# Shaping a nanobody against a YlmC/YmxH sporulation protein

The target is a YlmC/YmxH family sporulation protein from Bacillota.

Target sequence: MGEVPEEKRVCVRIYDLRQKEVINVVTCRRLGCVCDVEINLCTGCITALIVPGKAHICGILGRETEYVIPFSRVKQIGRDIILVDVCEEEILVKCKF

Starting nanobody, numbered sequentially along the chain: EVQLVESGGGLVQPGGSLRLSCAASGFTFTSRSYIHWVRRAPGKGEELVARLRLSDGSTYYADSVKGRFTISADISKNTAYLQMNSLRVEDTAVYYCARFQLDEEFYGSSDELLHWGQGTLVTVSS

The two are predicted to dock like this:
């Protein structure tokens, strides 16, 4: 029998991740698309998904809030949507940048 | 064909009761399902009314309906329900059923994670 790589790898580029809409299964609300990720540089693991909080149509002028969604609260990454289970008030924070 | 079909809406007087049903066809409710009732009143946006997580039976209710509405499901009949008691004029809305389904694989390729029904109208008036 020849060697067959049976490793199952599921990879996504950040560009593709950003095309997906985040929906909270607790509230059925569309939180918006991923705009950034947090990575633990010691482990290389994504620790959070970042979604803009309020509509920042004038966000170029200033930053207000964002959802910092711990990756442990992500329930499903699908083709077009990401399902999360979060308390929106607890994850809404002022923008760090 | 995969469908959620709501029924049980209608005209009722204030103080009355209605029971909405949400029947699934083409798929089944499982422990990996979340079931929501969302309503849209005339001239208003969508409001989450109730949520049921089938894995552990936990529920959520909007403050505006807490104590008056009860969400439930009968998996054997593949149907979810919203019992609405002590109805008020402000409960008038189109009520939609929605289902989120988690796949066994965390990274699924399915686009069937979320289904909506077409809605059923509830009118509360004297």
């Amino acid at each position: 029998m020849g060697e067959v790589p049976e490793e199952k790898r599921v990879c996504v580029r950040i560009y593709d991740l950003r095309q997906k809409e985040v929906i909270n299964v607790v509230t059925c609300r569309r939180l918006g698309c991923v705009c950034d990720v947090e990575i633990n540089l010691c482990t290389g693991c994504i620790t959070a998904l970042i979604v803009p909080g309020k509509a920042h149509i004038c966000g170029i002028l200033g930053r207000e809030t964002e959802y910092v969604i711990p990756f442990s609260r992500v329930k499903q990454i699908g083709r077009d949507i990401i399902l999360v289970d979060v308390c929106e008030e607890e994850i809404l924070v002022k923008c760090k940048f | 064909e995969v469908q959620l079909v709501e029924s049980g809406g209608g005209l009722v007087q204030p103080g009355g009761s209605l029971r909405l049903s949400c029947a699934a066809s083409g798929f089944t409710f499982t422990s990996r399902s979340y079931i929501h009732w969302v309503r849209r009143a005339p001239g208003k946006g969508e409001e989450l009314v109730a949520r049921l997580r089938l894995s552990d039976g936990s529920t959520y209710y909007a403050d505006s309906v807490k104590g008056r509405f009860t969400i439930s499901a009968d998996i054997s009949k593949n149907t979810a329900y919203l019992q609405m008691n002590s109805l008020r004029v402000e409960d008038t809305a189109v009520y939609y059923c929605a289902r989120f389904q988690l796949d066994e694989e965390f990274y699924g390729s399915s686009d069937e994670l979320l289904h909506w029904g077409q809605g059923t109208l509830v009118t509360v008036s004297s």

Every structure and binding outcome here is predicted by computer, and none is measured.

## CDR2 and the CDR3 loop

What does R51L+G108Q do to the starting nanobody? The predicted effect is negative. Originally, Arg51 in CDR2 rests against target Val26 and hydrogen-bonds to its backbone, while Gly108 in CDR3 pairs backbone to backbone with target Ile77. The mutant cannot be placed reliably on the target, and either mutation could be responsible.

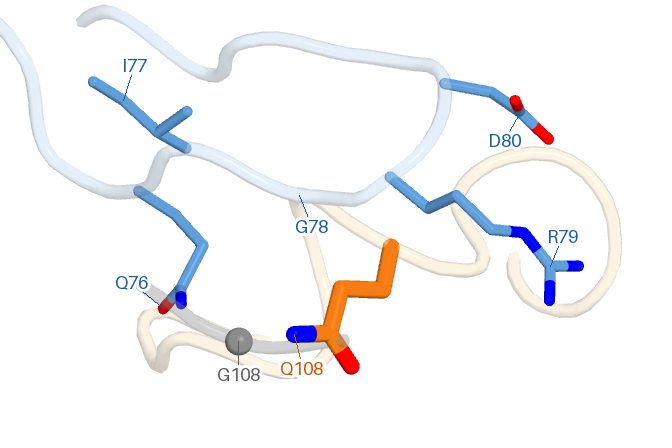
G108Q overlaid on the earlier pose near target Ile77 and Gly78, with the old residue gray, the new one orange and target residues blue. Here and below, any dashes link polar atoms that lie close in one sampled model; the description keeps to bonds found in a majority of the models.

How does D111Y+L114D fare? It is predicted to impair binding. Binder Asp111 forms a salt bridge with target Arg79, and binder Leu114 grazes target Ile23 and Ile81. The mutant has no dependable model, but removing a charge pair or putting a charge beside hydrophobic residues could each be costly.

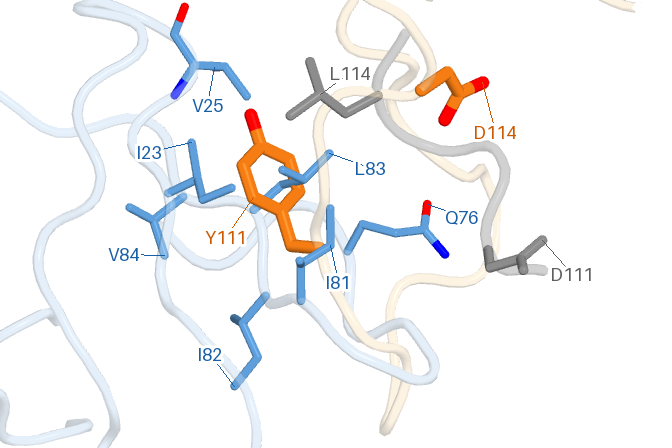
D111Y+L114D overlaid on the earlier pose, with target Ile23, Ile81 and Leu83.

Can lysine stand in for arginine, as in R51K? The calculation disfavors it, and the mutant's position is uncertain. Since the positive charge remains, arginine's reach and hydrogen-bonding geometry may be what suit the backbone of target Val26.

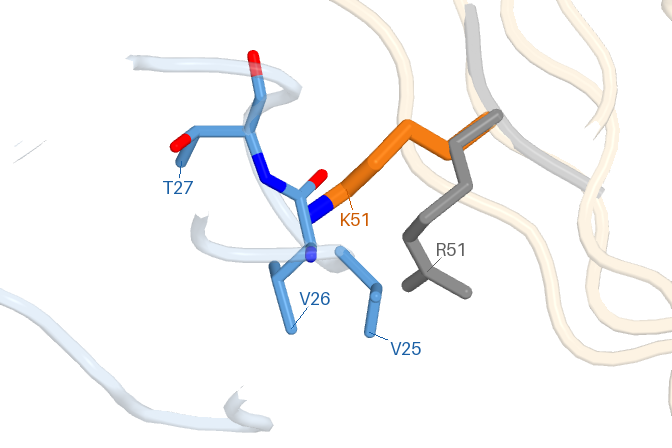
R51K overlaid on the earlier pose beside target Val25, Val26 and Thr27.

What about L102Q? This is a predicted loss. Binder Leu102 lies against target Lys75, whose long hydrocarbon stem may suit leucine better than polar glutamine, though there is no trustworthy structure of the mutant to check. The starting nanobody remains the best design so far.

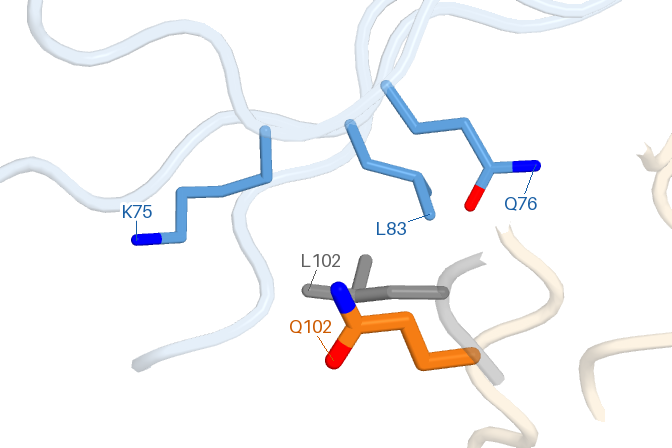
L102Q next to target Lys75 and Gln76.

## The middle of CDR3, along target Gln76 to Arg79

What happens with F106W+S109D? The pair is predicted to improve binding. Like the phenylalanine before it, binder Trp106 contacts target Phe71 and Ile77 and uses its backbone to bond with Gln76 and Ile77, although it no longer packs against Val74, Lys75 or Gln76. Binder Ser109 only brushes target Arg79, whereas Asp109 leans on it and adds a hydrogen bond from its own backbone.

Elsewhere, binder Ser110 gains a backbone pairing with Arg79, binder Arg53 loses its salt bridge to target Asp85, and binder Tyr107 loses contact with Ile77. The closer fit around Arg79 may outweigh these losses, but neither mutation can be credited alone. Both are carried forward.

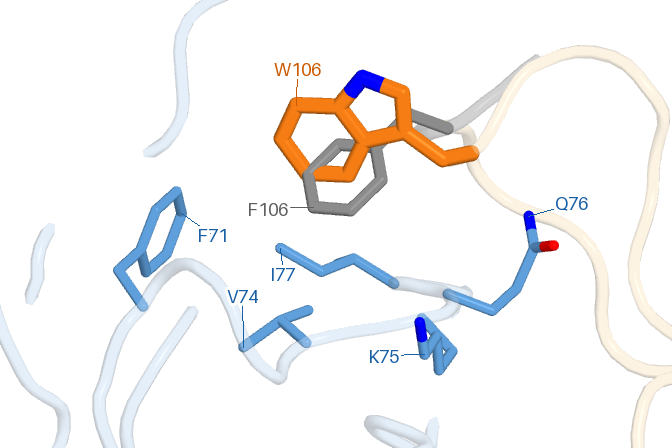
F106W among target Phe71, Val74, Gln76 and Ile77.

How does Y107T compare with this new best design so far? It brings a large predicted loss. Binder Tyr107 sits on target Val10, which the much shorter threonine may fail to reach, although the mutant's placement is too uncertain to tell.

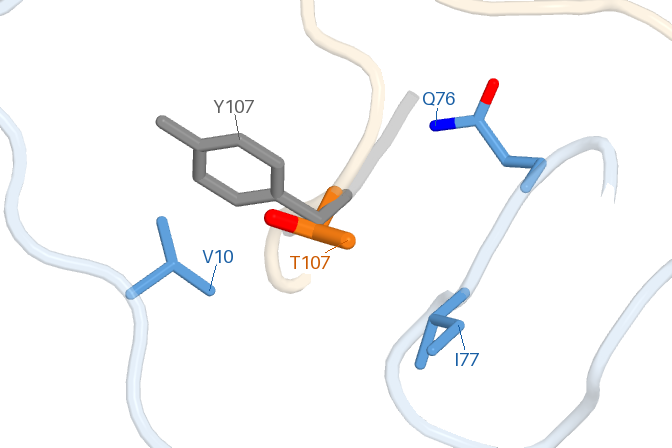
Y107T with target Val10 and Ile77.

Does S110N change anything? The predicted effect is about neutral, and serine stays. Binder Asn110 makes the same backbone pairing with target Arg79 as Ser110, suggesting that either side chain allows this bond.

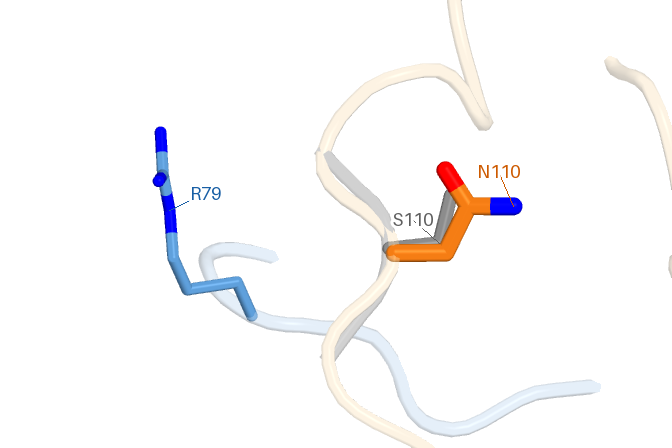
S110N beside target Arg79.

What does G108P do? Its predicted effect is negative, with no reliable arrangement for the complex. Binder Gly108 pairs with the backbone of target Ile77. Proline restricts backbone angles and lacks an amide hydrogen, and either property could disrupt that pairing.

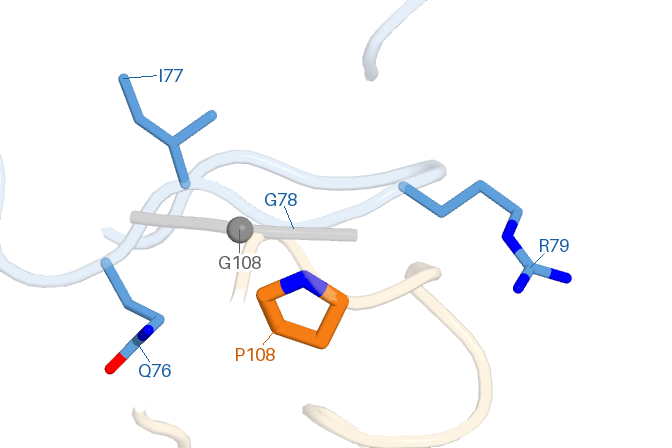
G108P overlaid on the earlier pose near target Ile77 and Gly78.

How does another aromatic ring fare in W106Y? It is disfavored by the calculation. Binder Tyr106 keeps tryptophan's contacts with target Phe71 and Ile77, but its backbone no longer hydrogen-bonds to Gln76. The larger tryptophan ring may hold the loop in a better position for that bond.

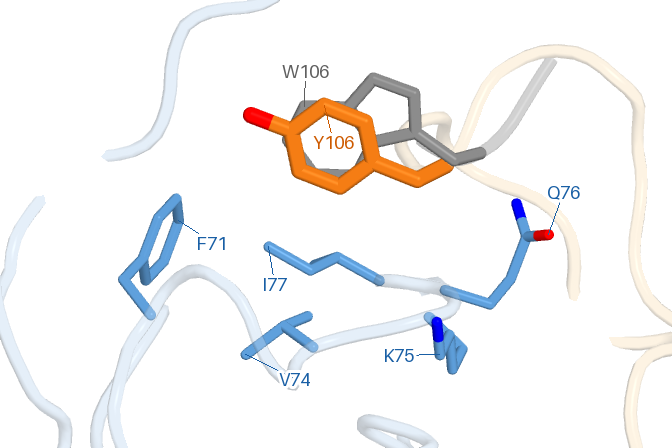
W106Y with target Phe71, Gln76 and Ile77.

## The CDR3 residues around target Gln76 and Arg79

What comes of D103L? It gives a predicted gain and joins the best design so far. At this stage binder Asp103 offers only a hydrogen bond from its backbone to target Gln76. Leu103 keeps the bond and also packs against that glutamine, so the benefit plausibly comes from covering more surface without burying a charge.

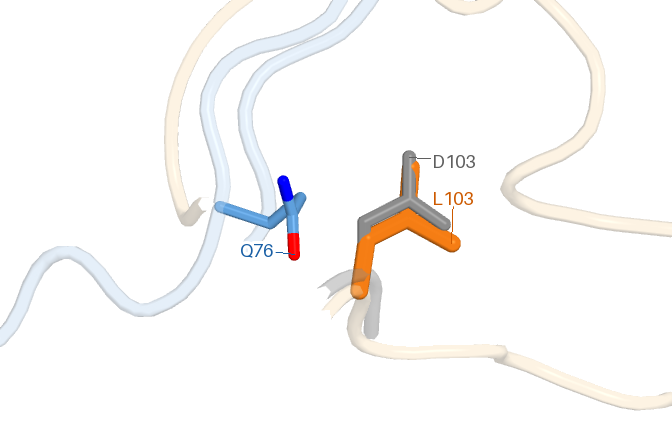
D103L beside target Gln76.

And two tyrosines, in L103Y+D109Y? They are predicted to impair binding. Binder Tyr103 keeps leucine's contacts with target Gln76, Tyr109 rests on target Arg79 as the aspartate does, and binder Leu114 gains packing against target Ile81. These contacts do not explain the result.

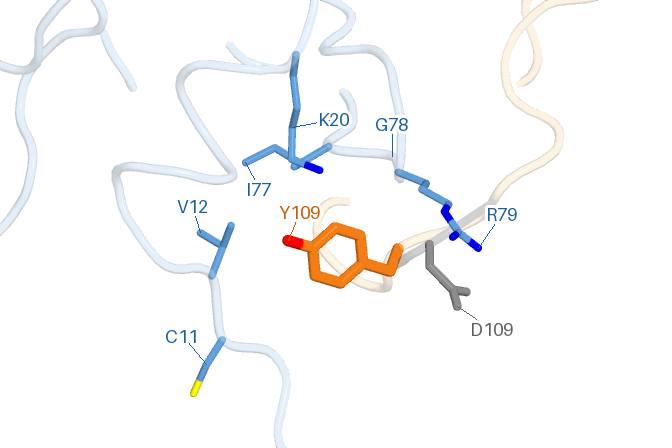
D109Y near target Ile77, Gly78 and Arg79.

Where does L103S+L113N land? The predicted effect is strongly negative, and the mutant has no dependable pose. Both binder leucines press against target Gln76, and Leu113 also reaches target Ile81. Polar replacements probably strip away useful packing, though their separate shares are unknown.

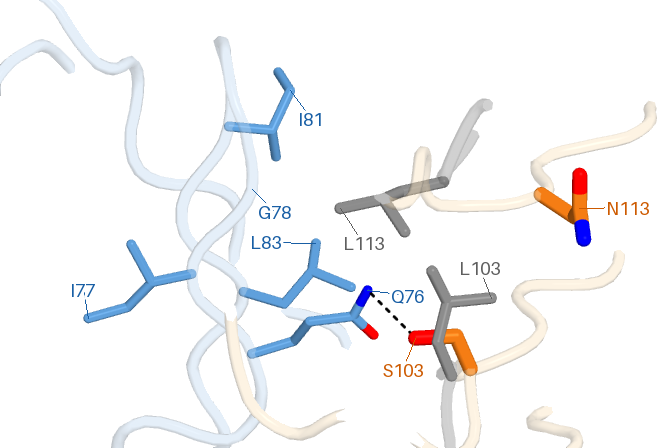
L103S+L113N with target Gln76, Ile81 and Leu83.

What does a longer amide do in S110Q? The result is a predicted loss. Binder Ser110 pairs with the backbone of target Arg79, while Gln110 merely skims that residue. Asparagine preserves both the bond and the predicted binding, which points to the missing bond as the cause.

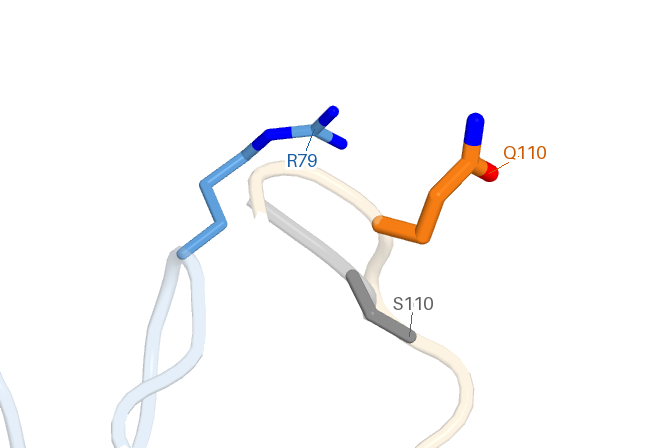
S110Q beside target Arg79.

How does L103T turn out? The calculation disfavors it. Binder Thr103 retains the backbone bond to target Gln76 but trades leucine's packing for another hydrogen bond. Nonpolar contact appears to be worth more here, even against a polar partner.

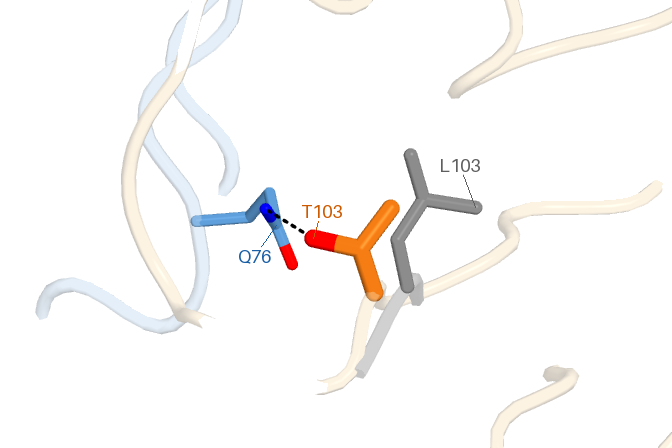
L103T beside target Gln76.

## The hydrophobic contacts at target Val25 and Val10

What is the effect of F100I? It is favored by the calculation and is carried forward. Binder Phe100 contacts target Ile23, Val25, Cys28 and Leu83, and Ile100 keeps all but Ile23. Binder Leu113 now reaches Leu83, while framework Val38 loses touch with Cys28. The smaller hydrophobic side chain may let the loop settle more closely on this patch.

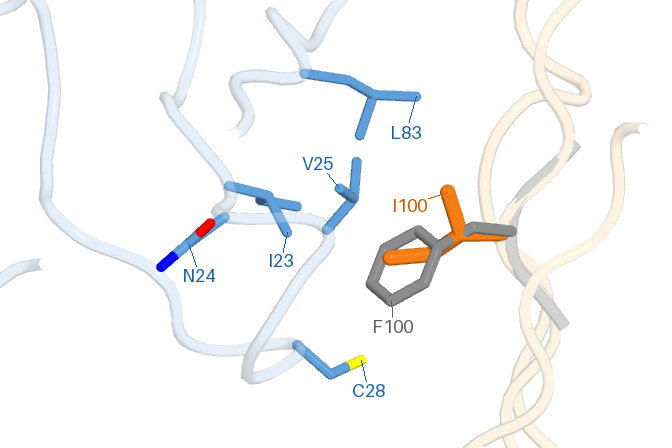
F100I among target Ile23, Val25, Cys28 and Leu83.

What follows from Y107S+S110F? Binding is predicted to weaken. Binder Ser107 hardly reaches target Val10, where tyrosine packs, and binder Phe110 lacks serine's backbone bond to target Arg79. Binder Trp106 gains contact with target Val74 but loses its backbone pairing with Ile77. Either mutation could be loosening the loop.

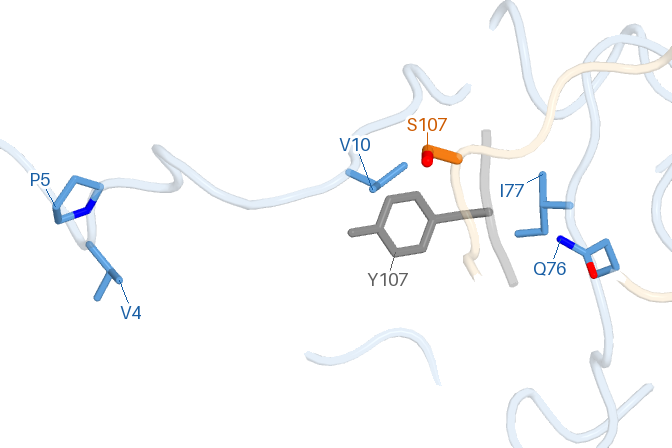
Y107S with target Val10 and Ile77.

How does I100S+Y107W fare? The predicted effect is negative. Binder Trp107 lies on target Val10 as tyrosine does, but Ser100 replaces isoleucine's packing with glancing contacts to target Val25 and Leu83. Binder Arg51 also loses its bond to target Val26, and binder Leu113 its contact with Leu83. The uncovered hydrophobic patch is the likelier cause, though neither mutation is tested alone.

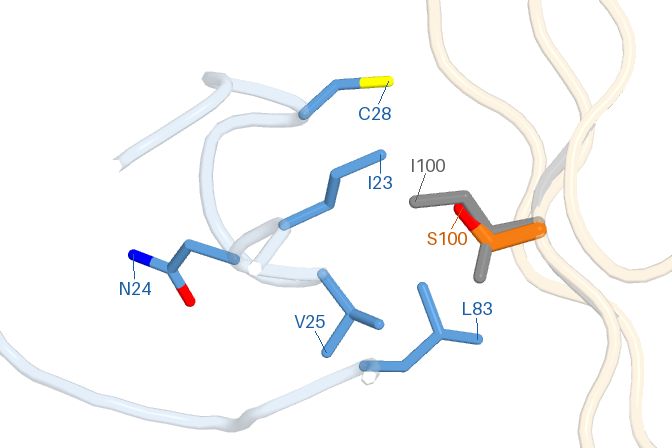
I100S among target Val25, Cys28 and Leu83.

## The whole interface

The best design overall carries F100I+D103L+F106W+S109D. It is predicted to bind far better than the starting nanobody, with moderate confidence in the modelled interface.

Final sequence: EVQLVESGGGLVQPGGSLRLSCAASGFTFTSRSYIHWVRRAPGKGEELVARLRLSDGSTYYADSVKGRFTISADISKNTAYLQMNSLRVEDTAVYYCARIQLLEEWYGDSDELLHWGQGTLVTVSS

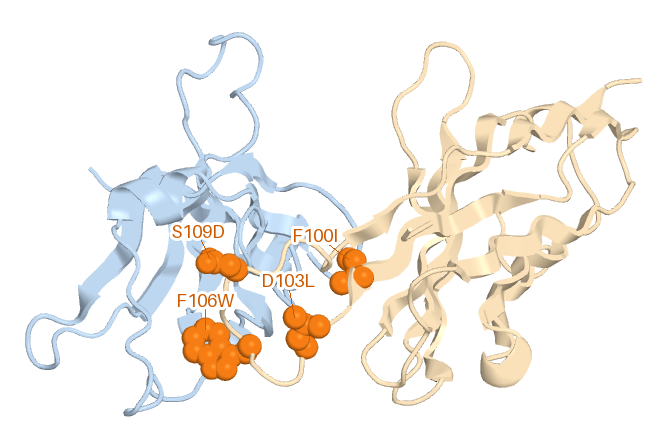
The final complex, with the target pale blue, the nanobody pale orange and the side chains that differ from the start as orange spheres.

The predictions favor a CDR3 whose backbone hydrogen-bonds along target Gln76, Ile77 and Arg79. On the binder, that goes with tryptophan at 106, glycine at 108 and serine or asparagine at 110, while Asp109 and Asp111 meet the positively charged Arg79.

They also favor hydrophobic binder side chains around this stretch: Ile100 on target Val25, Cys28 and Leu83, Leu102 on Lys75, Leu103 and Leu113 on Gln76, and the ring of Tyr107 on Val10. Outside CDR3, binder Arg51 is preferred at the backbone of target Val26. Binder Tyr34, His36, Leu48 and Trp116 also contact target Val25 to Cys28, but no mutant tests them.

The calculations argue against polar replacements for the packing residues, lysine at 51, tyrosine at 106, proline at 108, and side chains at 110 that cost the backbone bond to target Arg79.